Substitutions in a minibinder against 5-carboxymethyl-2-hydroxymuconate isomerase

A glycine lies within a helix of the target, 5-carboxymethyl-2-hydroxymuconate isomerase from Rhodoblastus, where its lack of a side chain leaves room among larger neighbours. The site around it combines nonpolar residues with histidines and several charged groups.

Target sequence: MVKVLVKFNDRHVNENEIHWLAEKLPTIVAPMFDDPADPEARIFETDVVLQVAEEKPSDSHAHVEIRISAQPSEARKQRAGHIVYALRHGIRLLAHSEGHAPSLHVLDDRRLLMGVEFVEPTLAA

Starting binder, 77 residues: MSRERIVILIFKVLEQVYPTPGEFSSFLSSAAGSDEVVQEGVDLLVVKIKEESGDDNVDRDVVEELLRMLVQIHMDS

Co-folded model of the target and the binder:
């Protein structure tokens, strides 16, 4: 399971653009965490749990903040920087090519704040 | 093949070819200065997208358009 939390500043990005982003994120996030060679590490789009938060981004300069949480692996940890880089560019490219989210394709790294964190599963039943 | 799927496959393939952000960034910077680098990149992407997806129906013109947009996004960053 991969958790995605989206925060946005509605003074800069409208709700229609966020709805578009929320629709696209599972499609672009799942391949970045999926490992077809490991049957216990398969991530499909339906394994991405997305939530749009009521809180604004933690950095007042950020227009959109995306926080991704997943179980750690050595491969994921080694790729964490690349995952963030690829997702940022992927969001901007997709927004630009579809034209439905014009505010999103121009965001730089300060305005589109992204992070990946690795959370071990607790001993839960 | 849809444009959305081609975008996803471009990033999956580019991660395989350029496994670090530095290598990926260097490729995009080189492509910004050379149409030859763009054309070679498009040819590689088309081959890799076909291999990755198992679908031979890949529109080269769409791949080129998307790569040029990605280069522009990179240079505007």
């Amino acid at each position: 399971m991969v958790k995605v939390l989206v925060k946005f500043n509605d003074r800069h990005v409208n709700e229609n653009e966020i709805h578009w982003l929320a629709e696209k994120l599972p499609t672009i996030v799942a391949p970045m965490f999926d490992d077809p060679a490991d049957p216990e590490a398969r991530i499909f789009e339906t394994d991405v749990v997305l939530q749009v938060a009521e809180e604004k981004p933690s950095d007042s300069h950020a227009h959109v903040e995306i926080r991704i949480s997943a179980q750690p692996s050595e491969a994921r940890k080694q790729r964490a920087g690349h995952i963030v880089y690829a997702l940022r560019h992927g969001i901007r490219l997709l927004a630009h090519s579809e034209g439905h989210a014009p505010s999103l394709h121009v965001l730089d790294d300060r305005r589109l704040l992204m992070g990946v964190e690795f959370v071990e599963p607790t001993l839960a039943a | 093949m849809s444009r959305e799927r081609i975008v996803i496959l471009i990033f999956k393939v580019l991660e395989q070819v350029y496994p670090t952000p530095g290598e990926f960034s260097s490729f995009l910077s080189s492509a910004a200065g050379s149409d030859e680098v763009v054309q070679e990149g498009v040819d590689l992407l088309v081959v890799k997208i076909k291999e990755e997806s198992g679908d031979d129906n890949v529109d080269r013109d769409v791949v080129e358009e998307l790569l040029r947009m990605l280069v522009q996004i990179h240079m505007d960053s």

In the starting design, the binder's first helix places F11 against this glycine, G90, while its second and fourth helices meet the target between H82 and S97. All structures and effects on binding described here are computed, not measured. Each step alters the parent sequence, meaning the best design so far. Substituted residues always belong to the binder, and the residues they contact belong to the target.

1. V7->Y replaces a first-helix valine that rests against the target's L93 and L94. Taken alone, the variant is predicted to bind less tightly than the parent sequence, and it is set aside. No reliable pose emerges, but a tyrosine ring may be too bulky for the space beside the two leucines.

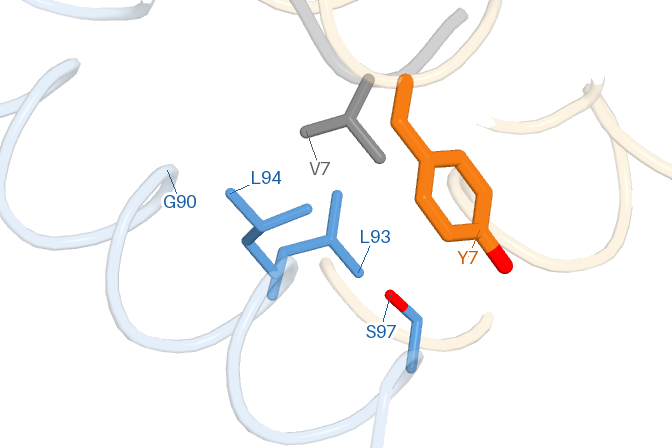
V7->Y laid onto the earlier design's pose, with the old side chain in gray, the new one in orange and target residues G90, L93, L94 and S97 in blue. These views use one predicted model apiece and draw its polar contacts as dashes; some don't hold up in repeat predictions, and the text doesn't count them.

2. E4->R/V7->D/P21->A changes a glutamate that forms a salt bridge with K24 and touches L94, the same valine, and a second-helix proline lying against H82. In the prediction, the combination appears to impair binding severely, and it is dropped. The new contacts are uncertain. A positive charge beside K24 and a carboxylate against leucines are both plausible costs, though the three effects cannot be separated.

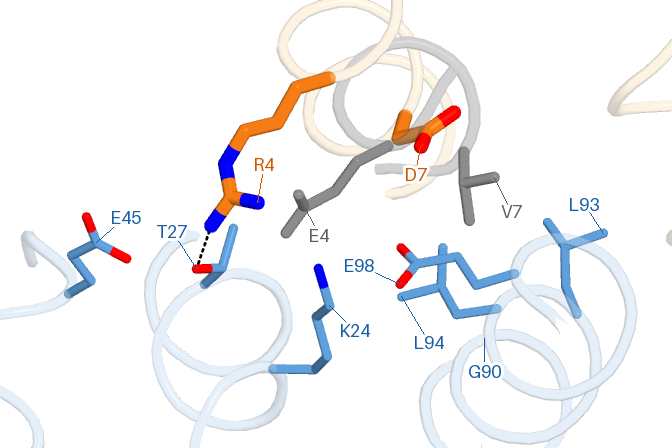
E4->R and V7->D, with target residues including K24, L93, L94 and E98.

3. E4->D/I8->L/L70->F shortens the partner of K24, reshapes a first-helix residue touching T27 and I28, and enlarges a fourth-helix residue touching H89. Predicted affinity stands below that of the parent sequence, which is retained. The variant cannot be placed with confidence. Since each substitution preserves charge or nonpolar character, side-chain length or shape may matter at one or more of these positions.

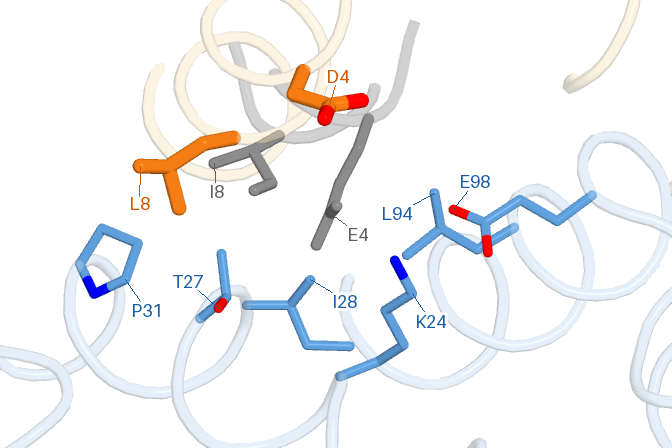
E4->D and I8->L, with target residues including K24, T27, I28 and L94.

4. L70->D puts an acid in place of the leucine against H89. It may render the binder about as potent as the parent sequence in predicted binding, and it is not carried forward. The aspartate stays against H89 and adds a hydrogen bond to it, which perhaps offsets the loss of nonpolar surface.

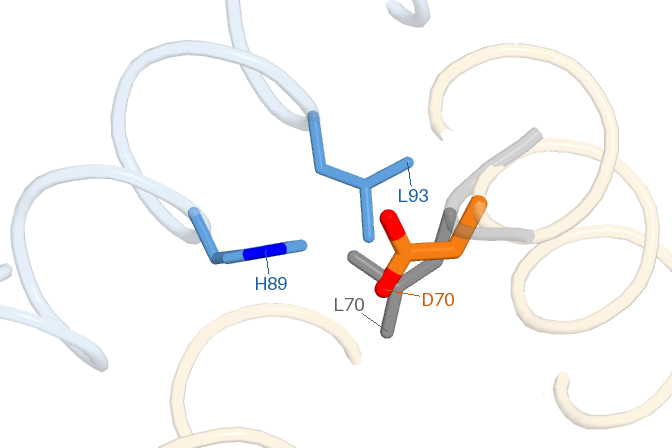
L70->D, with target residues H89 and L93.

5. F11->K replaces the ring that sits among M32, A86, H89 and G90. On its own, this variant is expected to bind far less tightly than the parent sequence, and it is discarded. No dependable pose is obtained. The likely difficulty is burying a charge in a largely nonpolar hollow.

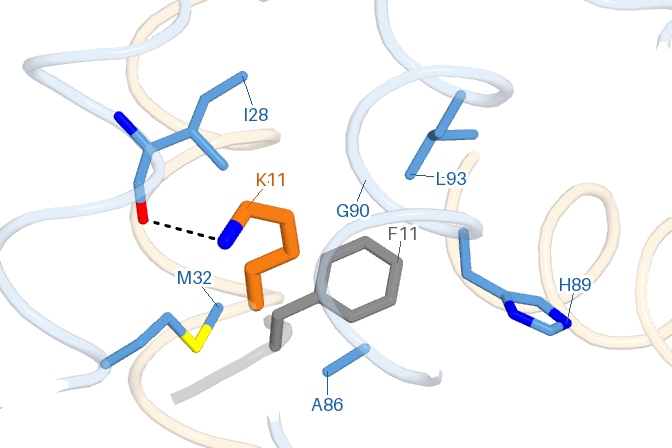
F11->K, with target residues including M32, A86, H89 and G90.

6. R3->S shortens an arginine near the start of the first helix that only grazes S97. The substitution appears to impair modelled binding, so the arginine stays. The variant's placement is uncertain, and so slight an original contact does not explain the loss.

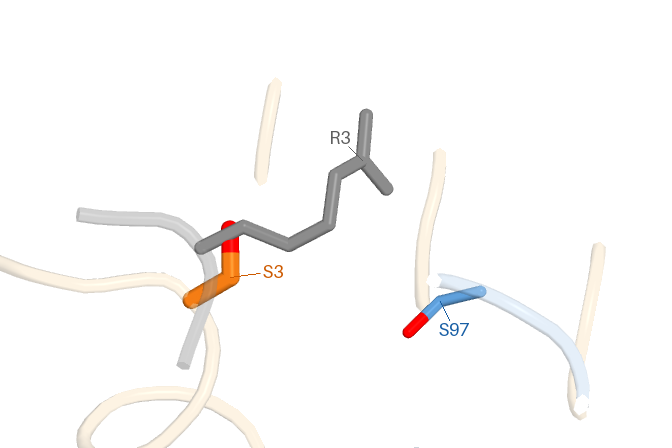
R3->S, with target residue S97.

7. E4->Y/E15->L/P19->D alters the partner of K24, a first-helix glutamate that pairs with R79 and touches H82, and a loop proline that brushes H82. Computed affinity stands about level with that of the parent sequence, which is kept. Y4 lies against K24, T27 and L94 and hydrogen-bonds to T27, L15 meets M32, H82 and A86, and D19 still only brushes H82. The binder's K12 gains contact with P31 and a salt bridge to D34, while approaching the similarly charged R42. These gains may balance the two lost salt bridges.

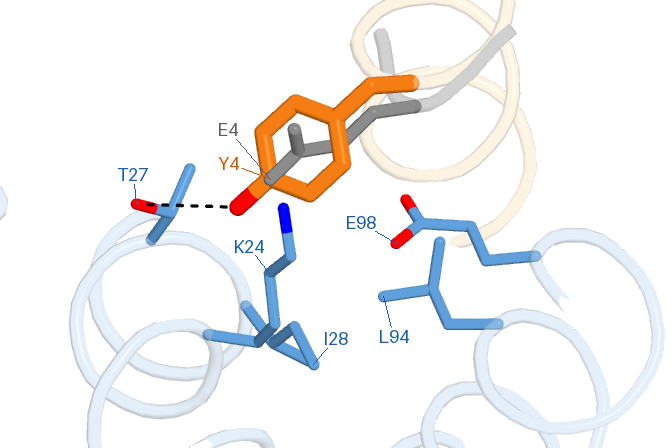
E4->Y, with target residues K24, T27, I28, L94 and E98.

8. E4->R/E15->R/I73->L reverses the charges paired with K24 and R79 and changes a fourth-helix isoleucine resting on R92 and L93. The set is predicted to render the binder less potent at binding than the parent sequence, and it is not kept. There is no trustworthy pose, but repulsion between the new arginines and the target's basic residues is a reasonable inference.

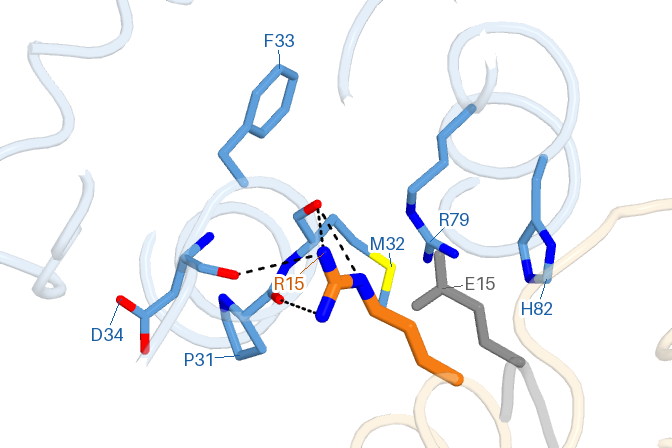
E15->R, with target residues including M32, D34, R79 and H82.

9. R3->W/E15->R/L70->I changes the residues that respectively skim S97, pair with R79 and lean on H89. Taken as a whole, the variant is predicted to bind less tightly than the parent sequence, which again stays. Its contacts are unresolved. Sharing E15->R with the previous step suggests that a positive charge suits this position poorly, although neither step isolates it.

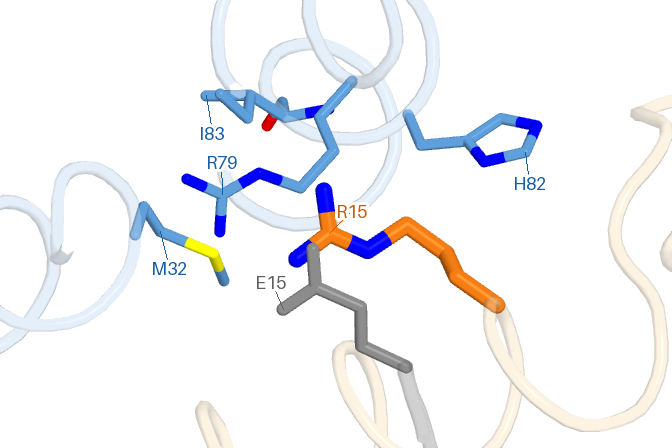
E15->R, with target residues M32, R79, H82 and I83.

10. E15->D shortens the acid that meets R79 and H82. It appears to have essentially no effect on predicted binding and is not adopted. The aspartate keeps the salt bridge, hydrogen-bonds to H82 and touches M32, while the binder's K12 reaches P31. Either acid seems to serve about equally here.

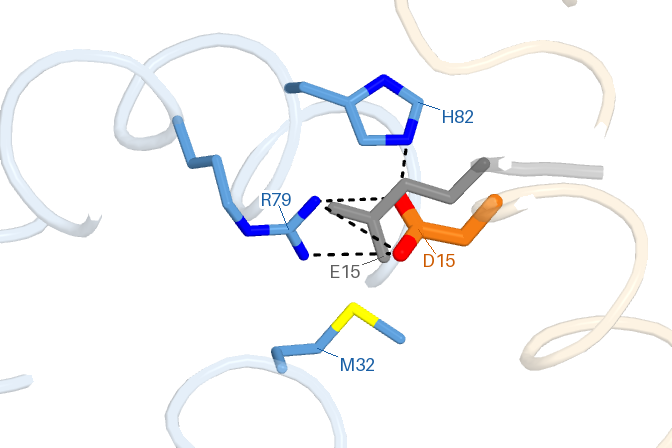
E15->D, with target residues M32, R79 and H82.

11. E15->F exchanges the same partner of R79 and H82 for an aromatic ring. Predicted affinity stands far above that of the parent sequence, and the variant takes its place. F15 nestles among P31, M32, H82, I83 and A86. Elsewhere in the binder, F11 gains contact with I28, K12 with P31, and the Y18 backbone hydrogen-bonds to H82, while S77 loses its hydrogen bond to R92. Filling this mostly nonpolar pocket is probably worth more than the salt bridge. Leucine in step 7 reaches only part of the pocket, though its companion substitutions blur the comparison.

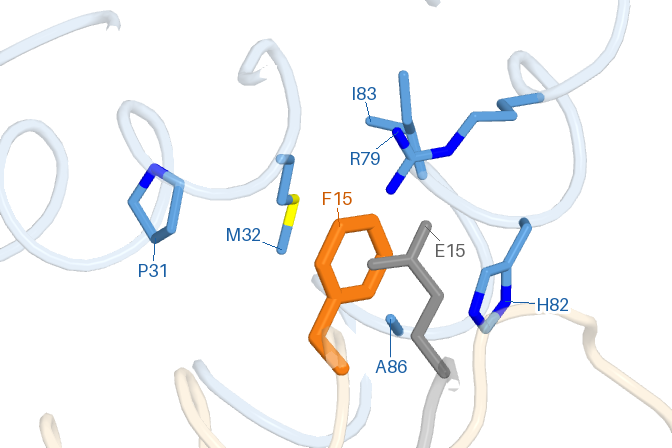
E15->F, with target residues P31, M32, R79, H82, I83 and A86.

12. F11->I replaces a ring that now touches I28, M32, A86, L87 and G90. It is predicted to render the binder far more potent at binding, and it joins F15 in the parent sequence. I11 sits on A86, H89 and G90. The binder's F15 gains a backbone hydrogen bond to H82, and its H74 loses one to H89. A smaller nonpolar residue may let the helix settle better now that F15 lies one turn away.

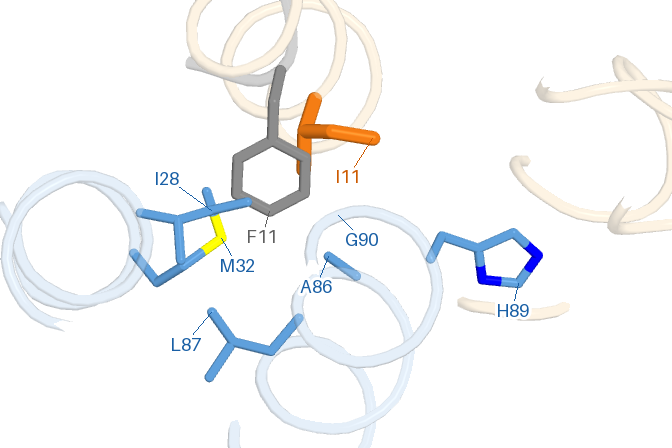
F11->I, with target residues I28, M32, A86, L87, H89 and G90.

13. F24->M replaces a second-helix ring lying against H82 and Y85. Taken alone, the variant may well bind as tightly as the parent sequence, by prediction, and it is not retained. Methionine keeps both contacts and adds H89, while the binder's E52 loses a salt bridge to R42. This surface seems not to require an aromatic partner.

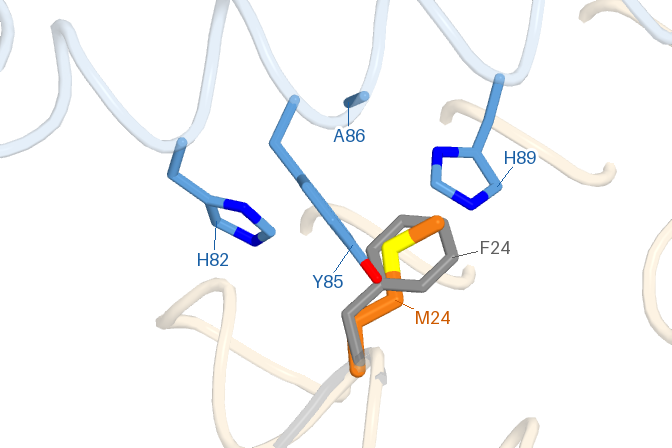
F24->M, with target residues H82, Y85, A86 and H89.

14. I11->M/F24->M/V62->E changes the isoleucine on A86, H89 and G90, the ring on H82 and Y85, and a fourth-helix valine with no persistent target contact. The combination appears to improve computed binding, and all three enter the parent sequence. M11 keeps the isoleucine's contacts and extends to I28, M24 retains H82 and Y85, and E62 finds no lasting partner. The binder's I8 gains I28 and L94 and its R3 settles on S97, while F15 loses its backbone hydrogen bond. Because F24->M alone is about neutral, the flexible reach of M11 is a plausible cause, but E62 or a joint effect cannot be excluded.

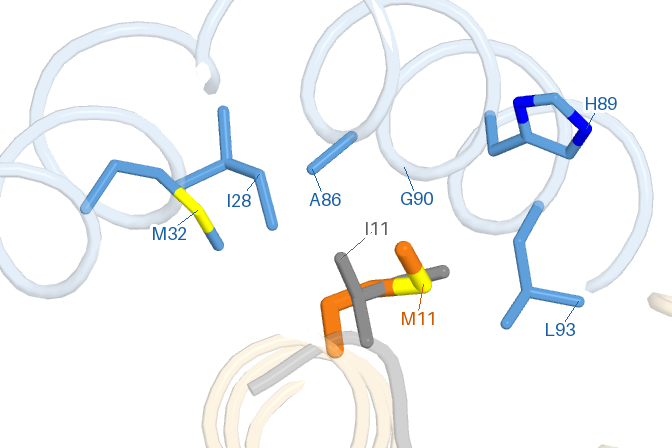
I11->M, with target residues including I28, A86, H89 and G90.

15. M11->W puts tryptophan in place of the methionine touching I28, A86, H89 and G90. Predicted affinity stands far below that of the parent sequence, so methionine stays. W11 meets I28, P31, M32, A86, L87 and G90 and hydrogen-bonds to the A86 backbone, but the binder's I8 loses I28 and L94, and its F15 loses R79. The large ring probably makes its own contacts at the expense of its neighbours' fit.

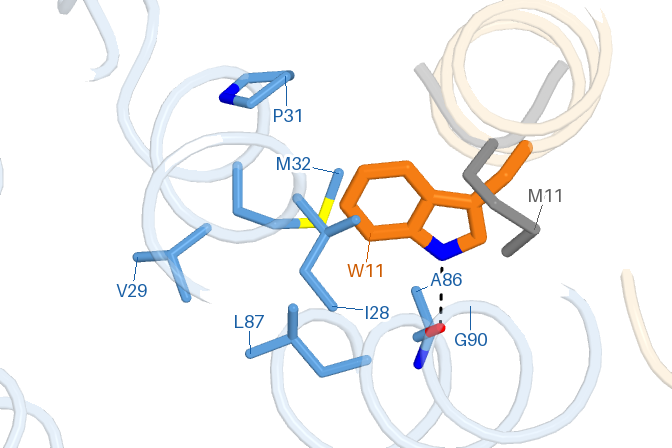
M11->W, with target residues including I28, P31, M32, A86, L87 and G90.

16. R5->Q neutralizes a first-helix arginine lying near the target's positively charged R42. It is expected to leave the binder about equally potent at binding, and the parent sequence is unchanged. Q5 makes no consistent contact, and the binder's H74 gains a hydrogen bond to H89. The repulsion removed is presumably weak, perhaps because water screens it.

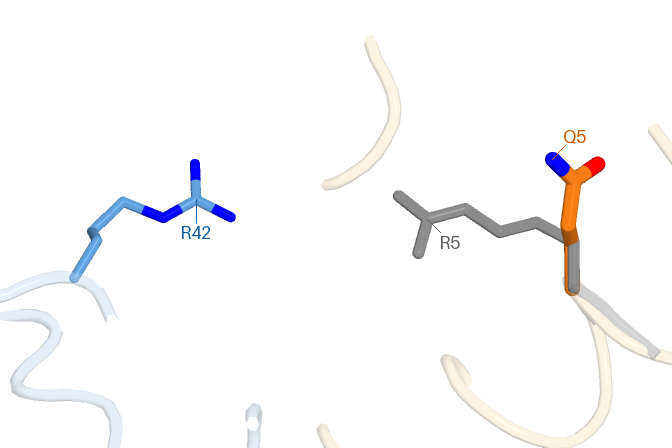
R5->Q, with target residue R42.

The best design overall is that of step 14, which differs from the start by F11->M/E15->F/F24->M/V62->E. It is predicted to bind far better than the starting design, with a confidently modelled interface.

Final sequence: MSRERIVILIMKVLFQVYPTPGEMSSFLSSAAGSDEVVQEGVDLLVVKIKEESGDDNVDRDEVEELLRMLVQIHMDS

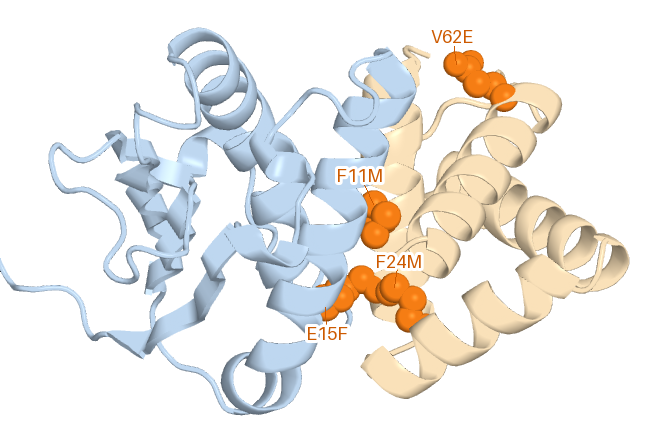
The final complex, with the target in pale blue, the binder in pale orange and the side chains that differ from the start as orange spheres.

Against this target, the predictions favor an interface carried by the binder's first helix. Position 15 does best with phenylalanine among the target's M32, H82, I83 and A86. Alongside it, position 11 prefers a medium-sized nonpolar side chain, methionine or isoleucine, over G90. The binder's V7 and I8 extend this nonpolar stripe, E4 and K12 flank it with salt bridges to K24 and D34, and arginine is preferred to serine at position 3. Binder residues P21 and M24 cover H82 and Y85, while M69, L70 and I73 cover the stretch from H89 to S97. Position 24 accepts phenylalanine or methionine, and position 70 tolerates aspartate. The predictions argue against lysine or tryptophan at 11 and tyrosine at 7 and, less certainly because they occur only in combinations, against aspartate at 7 and arginine at 4 or 15.